A leucine near the end of the target's chain sits in a loop, just after a pair of prolines. The target is a ThiS family protein from unclassified Actinomycetota, possibly one domain of it, and the starting design is a 92-residue minibinder that meets this loop and the neighboring strands.

Target sequence: MPTSYVRLPAGMAAPGGGREVACHGATVGEVIDEAITVEPRMRARIFREDGRRFAGIFLNGRNINALDGMDTAVSDGDRLSVVPPLSGG

Starting binder: SEVRRLARKIWNKFQKIFLIEADDIEEAKIYAKNLVFSVKSEVEEFIKNGRIEDAKLFVRIHLRRFKEFAKNFEKGAFDEVIKEFEEIEKNV

Here is the predicted structure of the unmutated complex.
């Protein structure tokens, strides 16, 4: 099972700790599910109450919307960033 | 105008989030690429609705603002992002 690193938003990281959480999963979706298990506050940053994802997710600098979305396969050492949407206002 | 107002909204949100979240240059590039993606999405929507001149204006506004913004960083740090904006503009 690959190990990926999910970057926490500012203010969620422990003082003196890194902003990354090591997470395991074969896909972006699985990795994000584990990140939410480790840091439950991440859920509200990624999903609306009805379960729809509103956040951008970047895998190694590429938006997963240009890949296979939440089903995008991950490799060992991959890095994920969760970013707020800028459009839709 | 509506196009300029939308561009200002998106730019202001980008700047706010960038200030809060971008701790190092690698993350700064992620947030800059998020801006590119958002601009591309709006440009595609303008084109879908036949608003070609609005699409051109929209990307031009962001490219100009981003080039100015990039001057606050090491030379070349955002060359890839600028190239991505230029590709959007070229394809409108």

The binder's first two helices surround that leucine, target L86. Its second helix also crosses target F58 and V83, while several of its acidic residues face target R7 and R19. All structures and outcomes here are computed by a model, not measured. Each mutant is compared with the parent sequence, meaning the best design so far, and every replacement is in the binder.

Q: What does E21D do in the first helix?

A: Predicted affinity falls. E21 forms a salt bridge with target R19 and hydrogen bonds to the backbone of target A10, while its own backbone bonds to target R7 and R19. Aspartate keeps only the backbone bond to R19. The charge is unchanged, so the shorter reach is the likely problem.

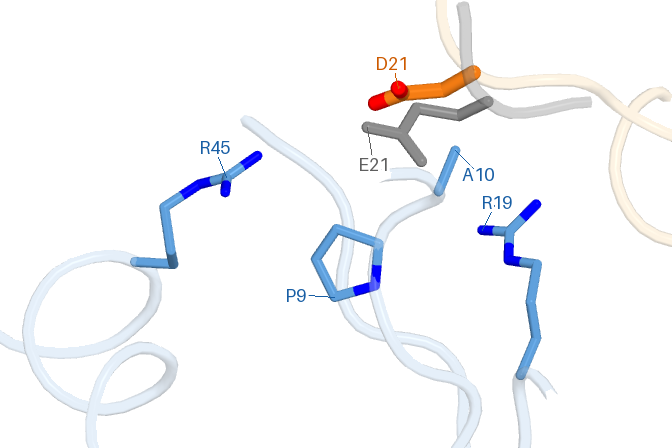
E21D near target P9, A10, R19 and R45, with the old side chain in gray, the new one in orange and target residues in blue. In every panel, a dashed line is a polar contact in that particular model; the description keeps to bonds found in a majority of the models.

Q: How does L35V fare in the second helix?

A: It is far less likely to bind, by the model. L35 rests against target L86, and with valine the model cannot place the binder with confidence. A shorter, beta-branched side chain may both miss the target leucine and suit the helix less well.

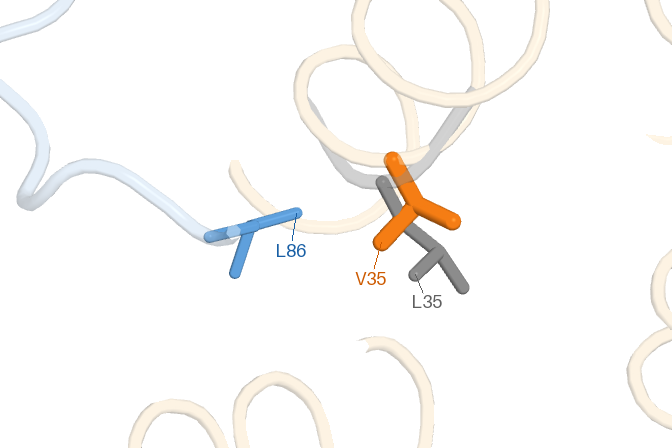
L35V beside target L86.

Q: What about N34S, one position earlier?

A: Predicted binding is much weaker. N34 lies against target F58 and V83 and hydrogen bonds to the backbone of target P84. Serine retains only F58, and binder I30 also loses touch with target G61. Serine is polar too, but it appears too short to span this part of the site.

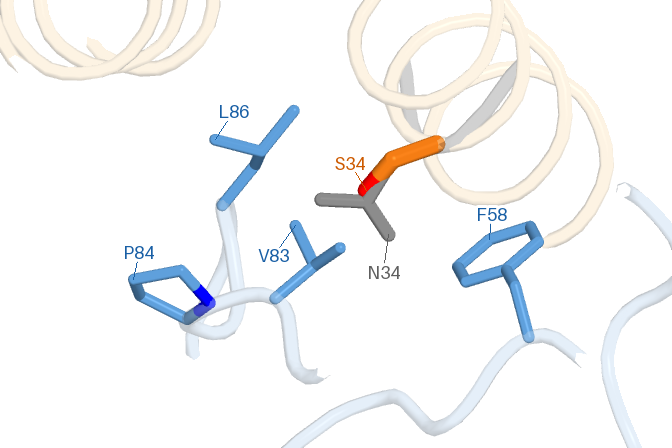
N34S with target F58, V83, P84 and L86.

Q: What happens with F37K, further along that helix?

A: Predicted affinity is about the same. F37 only grazes target N63 and N65, so there may be little to lose. Lysine finds no consistent partner, and the binder docks in a different orientation. The parent sequence stays.

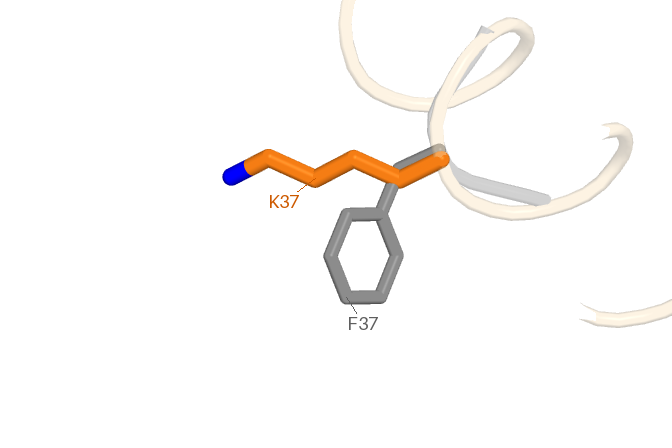
F37K, with the old binder overlaid on the new pose and no target residue near enough to draw.

Q: And I10V, in the first helix?

A: The model sees no real change in binding. Binder I10 touches target L86 and S87, while valine touches only L86. The contact with S87 seems dispensable here, but the replacement brings no gain and is not kept.

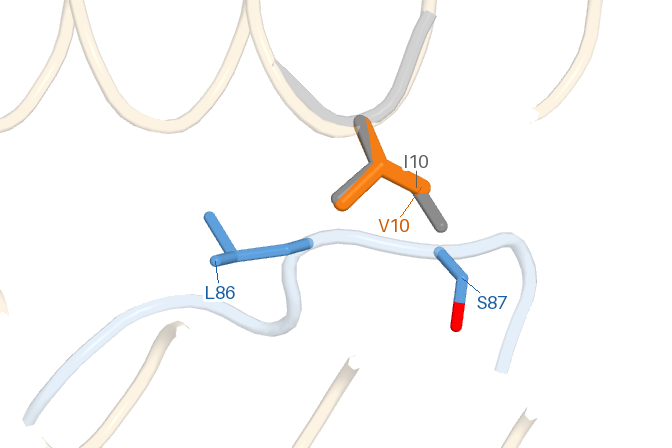
I10V next to target L86 and S87.

Q: How does Y31H compare?

A: Predicted binding holds level. Y31, in the second helix, leans on target V83, and histidine does the same, although the binder shifts somewhat. Either ring seems able to cover the valine.

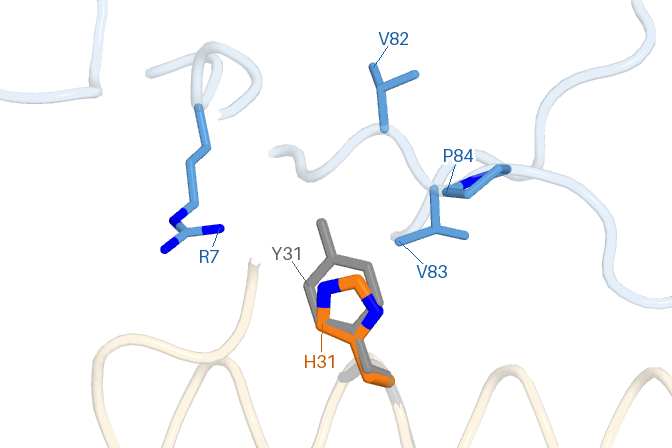
Y31H among target R7, V82, V83 and P84.

Q: What does E21A do?

A: Predicted affinity falls sharply. Alanine gives up the glutamate's salt bridge and hydrogen bonds and merely brushes target A10 and R19. The binder shifts, its D23 loses a salt bridge to target R7, and its E27 loses a hydrogen bond to target S81. This suggests that E21 helps hold its neighbors in position.

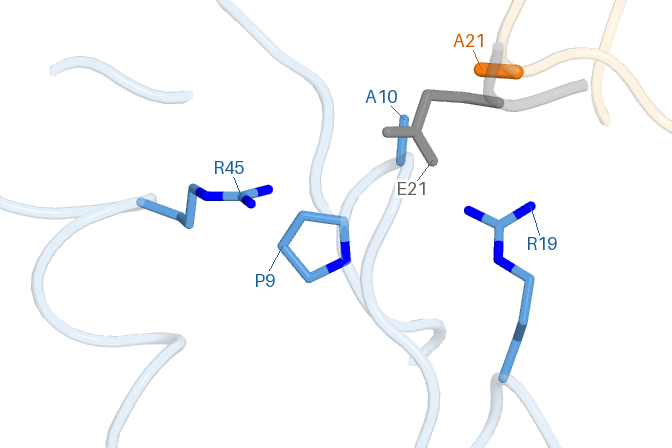
E21A with target P9, A10, R19 and R45.

Q: What about D23Q, in the loop between the first two helices?

A: It is predicted to bind about as well as the parent sequence. D23 forms salt bridges with target R7 and R19. The mutant docks differently, with Q23 touching target A66 and making a backbone-to-backbone hydrogen bond with target N63. Because the whole arrangement changes, the tie says little about what the original salt bridges are worth.

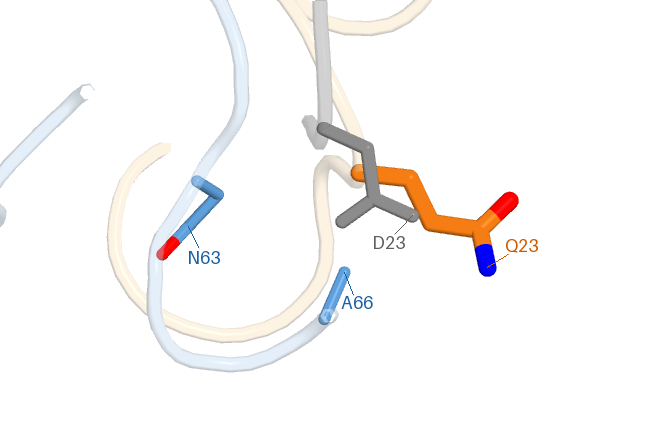
D23Q near target N63 and A66, with the old binder overlaid on the new pose.

Q: How does I10L fare?

A: This mutant is predicted to bind worse. Leucine keeps the contact with target L86 and drops the one with target S87. Valine did the same at no cost, so the contacts do not explain the difference. The beta-branched shape shared by isoleucine and valine may simply fit better.

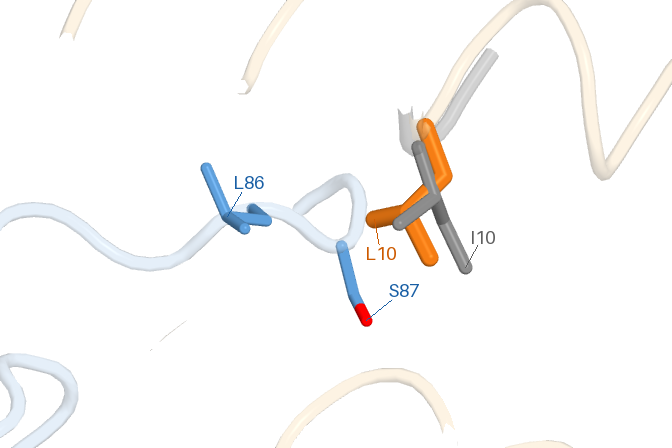
I10L beside target L86 and S87.

Q: What happens with E27Q, early in the second helix?

A: Predicted affinity hardly moves. E27 lies along target R7, forms a salt bridge with it and hydrogen bonds to target S81. Neutral glutamine has no lasting contact with the target, and the binder settles into another orientation, which may make up for the loss.

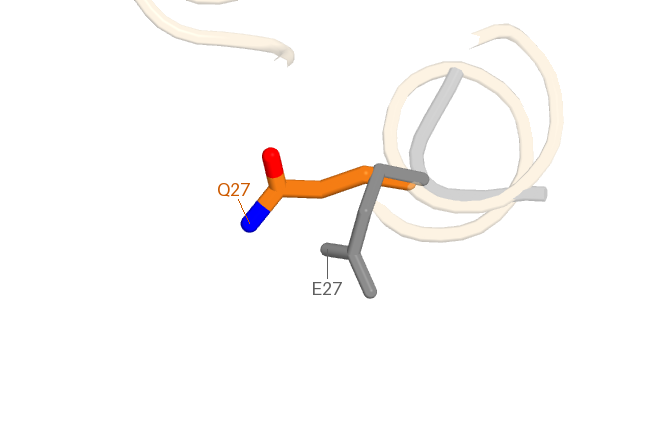
E27Q, with the old binder overlaid on the new pose and no target residue within drawing range.

Q: And I30L, a turn further on?

A: Predicted binding is far weaker. I30 nestles against target F58, G61 and S81, and the leucine mutant yields no reliable docked structure. The two side chains are equally large and similarly hydrophobic, which points to a need for isoleucine's particular shape.

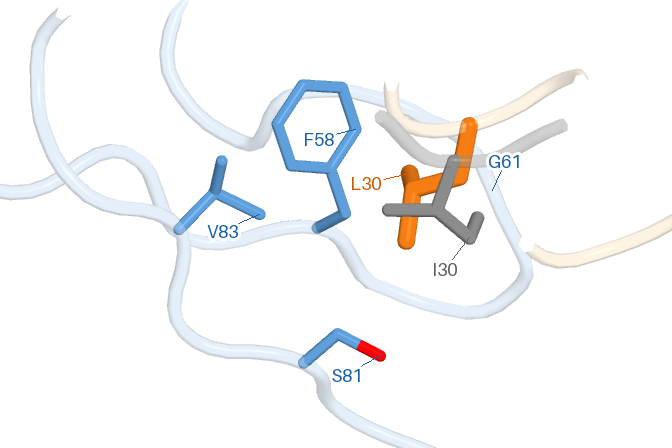
I30L with target F58, G61, S81 and V83.

Q: How does E21T compare?

A: The model finds it much less likely to bind. Threonine makes only glancing contact with target A10, the glutamate's bonds to target R7, A10 and R19 are gone, and binder E27 again loses target S81. Together with aspartate and alanine, this suggests that the position needs both a negative charge and enough length to deliver it.

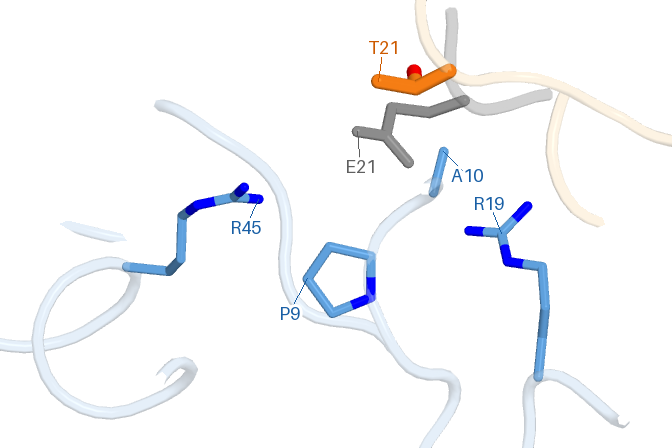
E21T near target P9, A10, R19 and R45.

Q: What does E27I do?

A: Predicted affinity drops. As with glutamine, the links to target R7 and S81 disappear and the binder docks differently, so those losses alone cannot explain why only isoleucine does worse. A long polar side chain may suit this spot better than a branched hydrophobic one.

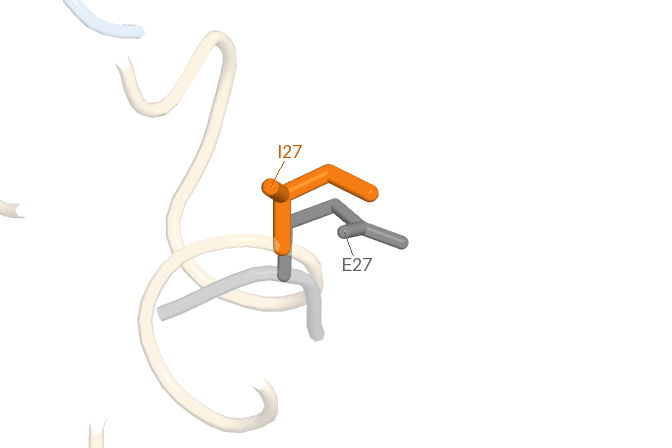
E27I, with the old binder overlaid on the new pose and no target residue close enough to show.

Q: What about K33F, in the second helix?

A: It is predicted to bind much worse. K33 lies against target F58, whereas phenylalanine only skims target F58 and G61. Aromatic rings often pair well, but here a rigid ring seems unable to settle where the flexible lysine does.

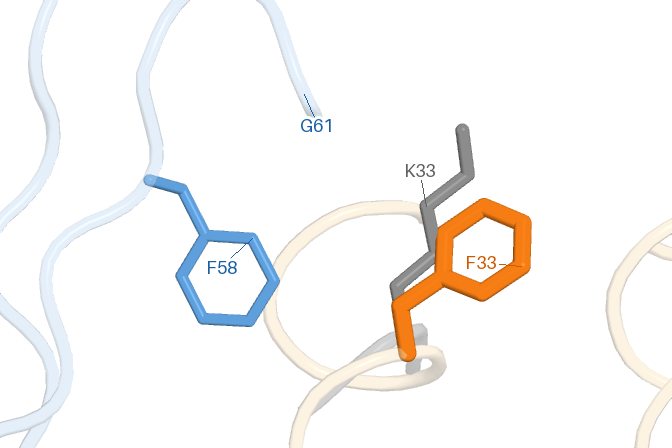
K33F beside target F58 and G61.

Q: How does I17Y fare in the first helix?

A: Predicted affinity rises. I17 touches target P84, and tyrosine reaches both P84 and L86. Elsewhere, binder K13 loses its hydrogen bond to the backbone of target P85, and binder F14 loses contact with target L86. Aromatic rings sit well against proline, and the wider coverage presumably outweighs those losses. I17Y joins the parent sequence.

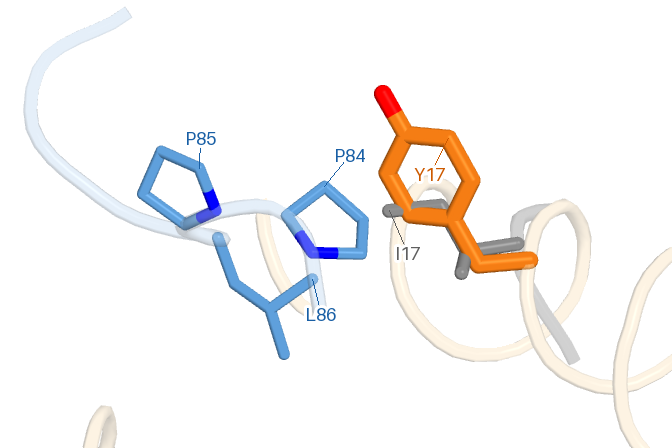
I17Y with target P84, P85 and L86.

Q: What happens with F37W on this background?

A: Predicted binding is stronger. In the current parent sequence, F37 contacts only target N63. Tryptophan keeps that contact and extends to N65 and A66, in a helix of the target. Its larger ring system probably covers surface that phenylalanine leaves open. F37W is carried forward alongside I17Y.

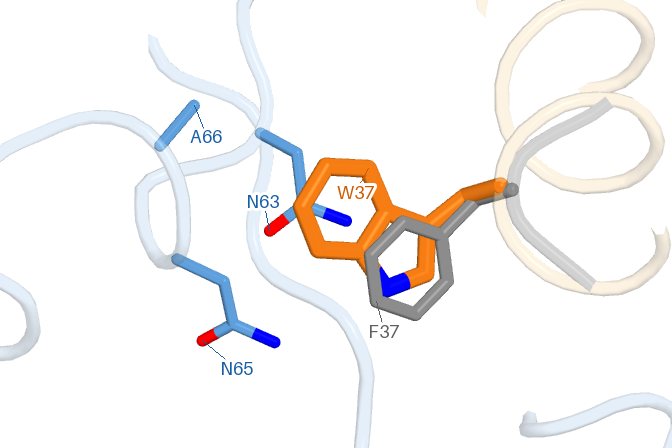
F37W against target N63, N65 and A66.

Q: And W37Y at the same position?

A: The mutant is less likely to bind, by the model. Tyrosine still touches target N63 and gains a hydrogen bond to target N65, but it loses tryptophan's packing against N65 and A66. Broad coverage seems to count for more here than the added bond, so W37 stays.

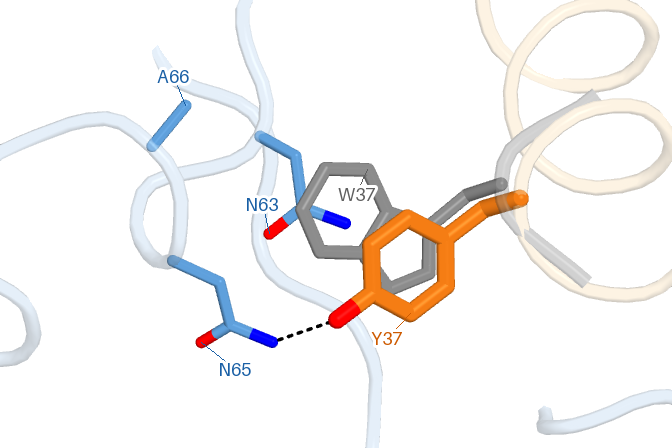
W37Y with target N63, N65 and A66.

Q: What does L35F do?

A: Predicted binding weakens. Phenylalanine touches target L86 just as leucine does, and binder K33 even gains a hydrogen bond to the backbone of target G61, so the contacts do not account for the decline. Since valine also did worse, the space may be best matched to leucine's size and shape.

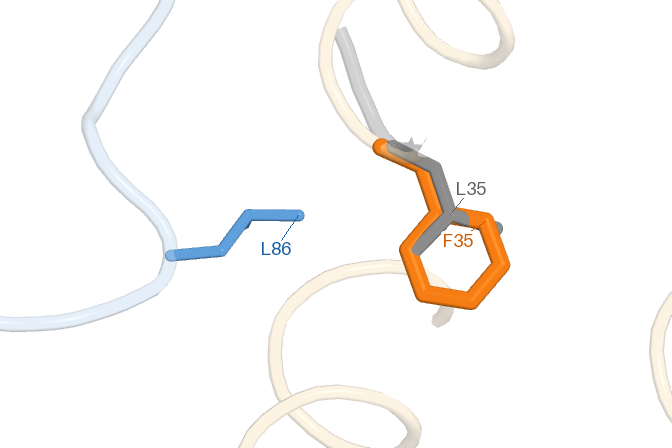
L35F next to target L86.

Q: How does N34P compare?

A: Predicted affinity falls steeply, and the model finds no trustworthy arrangement for the complex. Proline cannot make the asparagine's hydrogen bond to target P84, and it probably distorts the helix that carries the contacts with target F58 and V83.

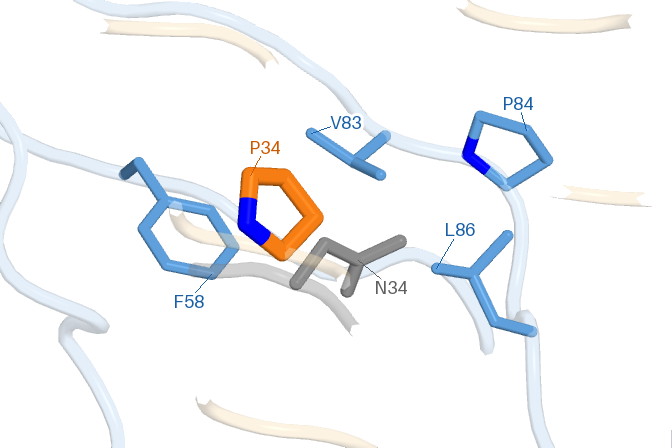
N34P among target F58, V83, P84 and L86.

The best design overall is I17Y+F37W. It is predicted to bind far better than the starting binder, and the model is confident in its interface.

Final binder: SEVRRLARKIWNKFQKYFLIEADDIEEAKIYAKNLVWSVKSEVEEFIKNGRIEDAKLFVRIHLRRFKEFAKNFEKGAFDEVIKEFEEIEKNV

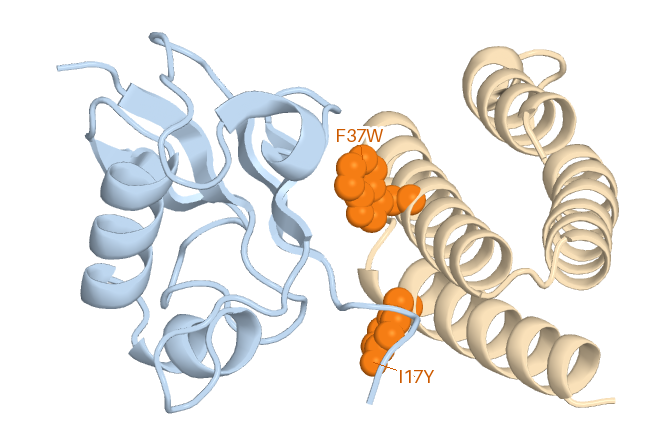
The whole final complex, with the target in pale blue, the binder in pale orange and the replaced side chains Y17 and W37 as orange spheres.

For this target, the predictions favor a closely fitted hydrophobic surround for its L86: leucine at binder position 35, isoleucine or valine at 10, and a tyrosine at 17 that also covers target P84. Over target F58 and V83, they favor isoleucine at binder position 30, lysine at 33 and an asparagine at 34 that can bond to the target backbone. Tryptophan is preferred at binder position 37, spanning target N63, N65 and A66, and a full-length glutamate at 21, facing target R19.

Binder positions 23, 27 and 31 tolerate the polar replacements tried, though the modelled binder moves in response. The predictions argue against shortening binder residues 21, 34 or 35, and against leucine at 10 or 30, isoleucine at 27, phenylalanine at 33 or 35, and proline at 34. On this surface, even a chemically similar side chain can lower predicted affinity when its length or branching differs.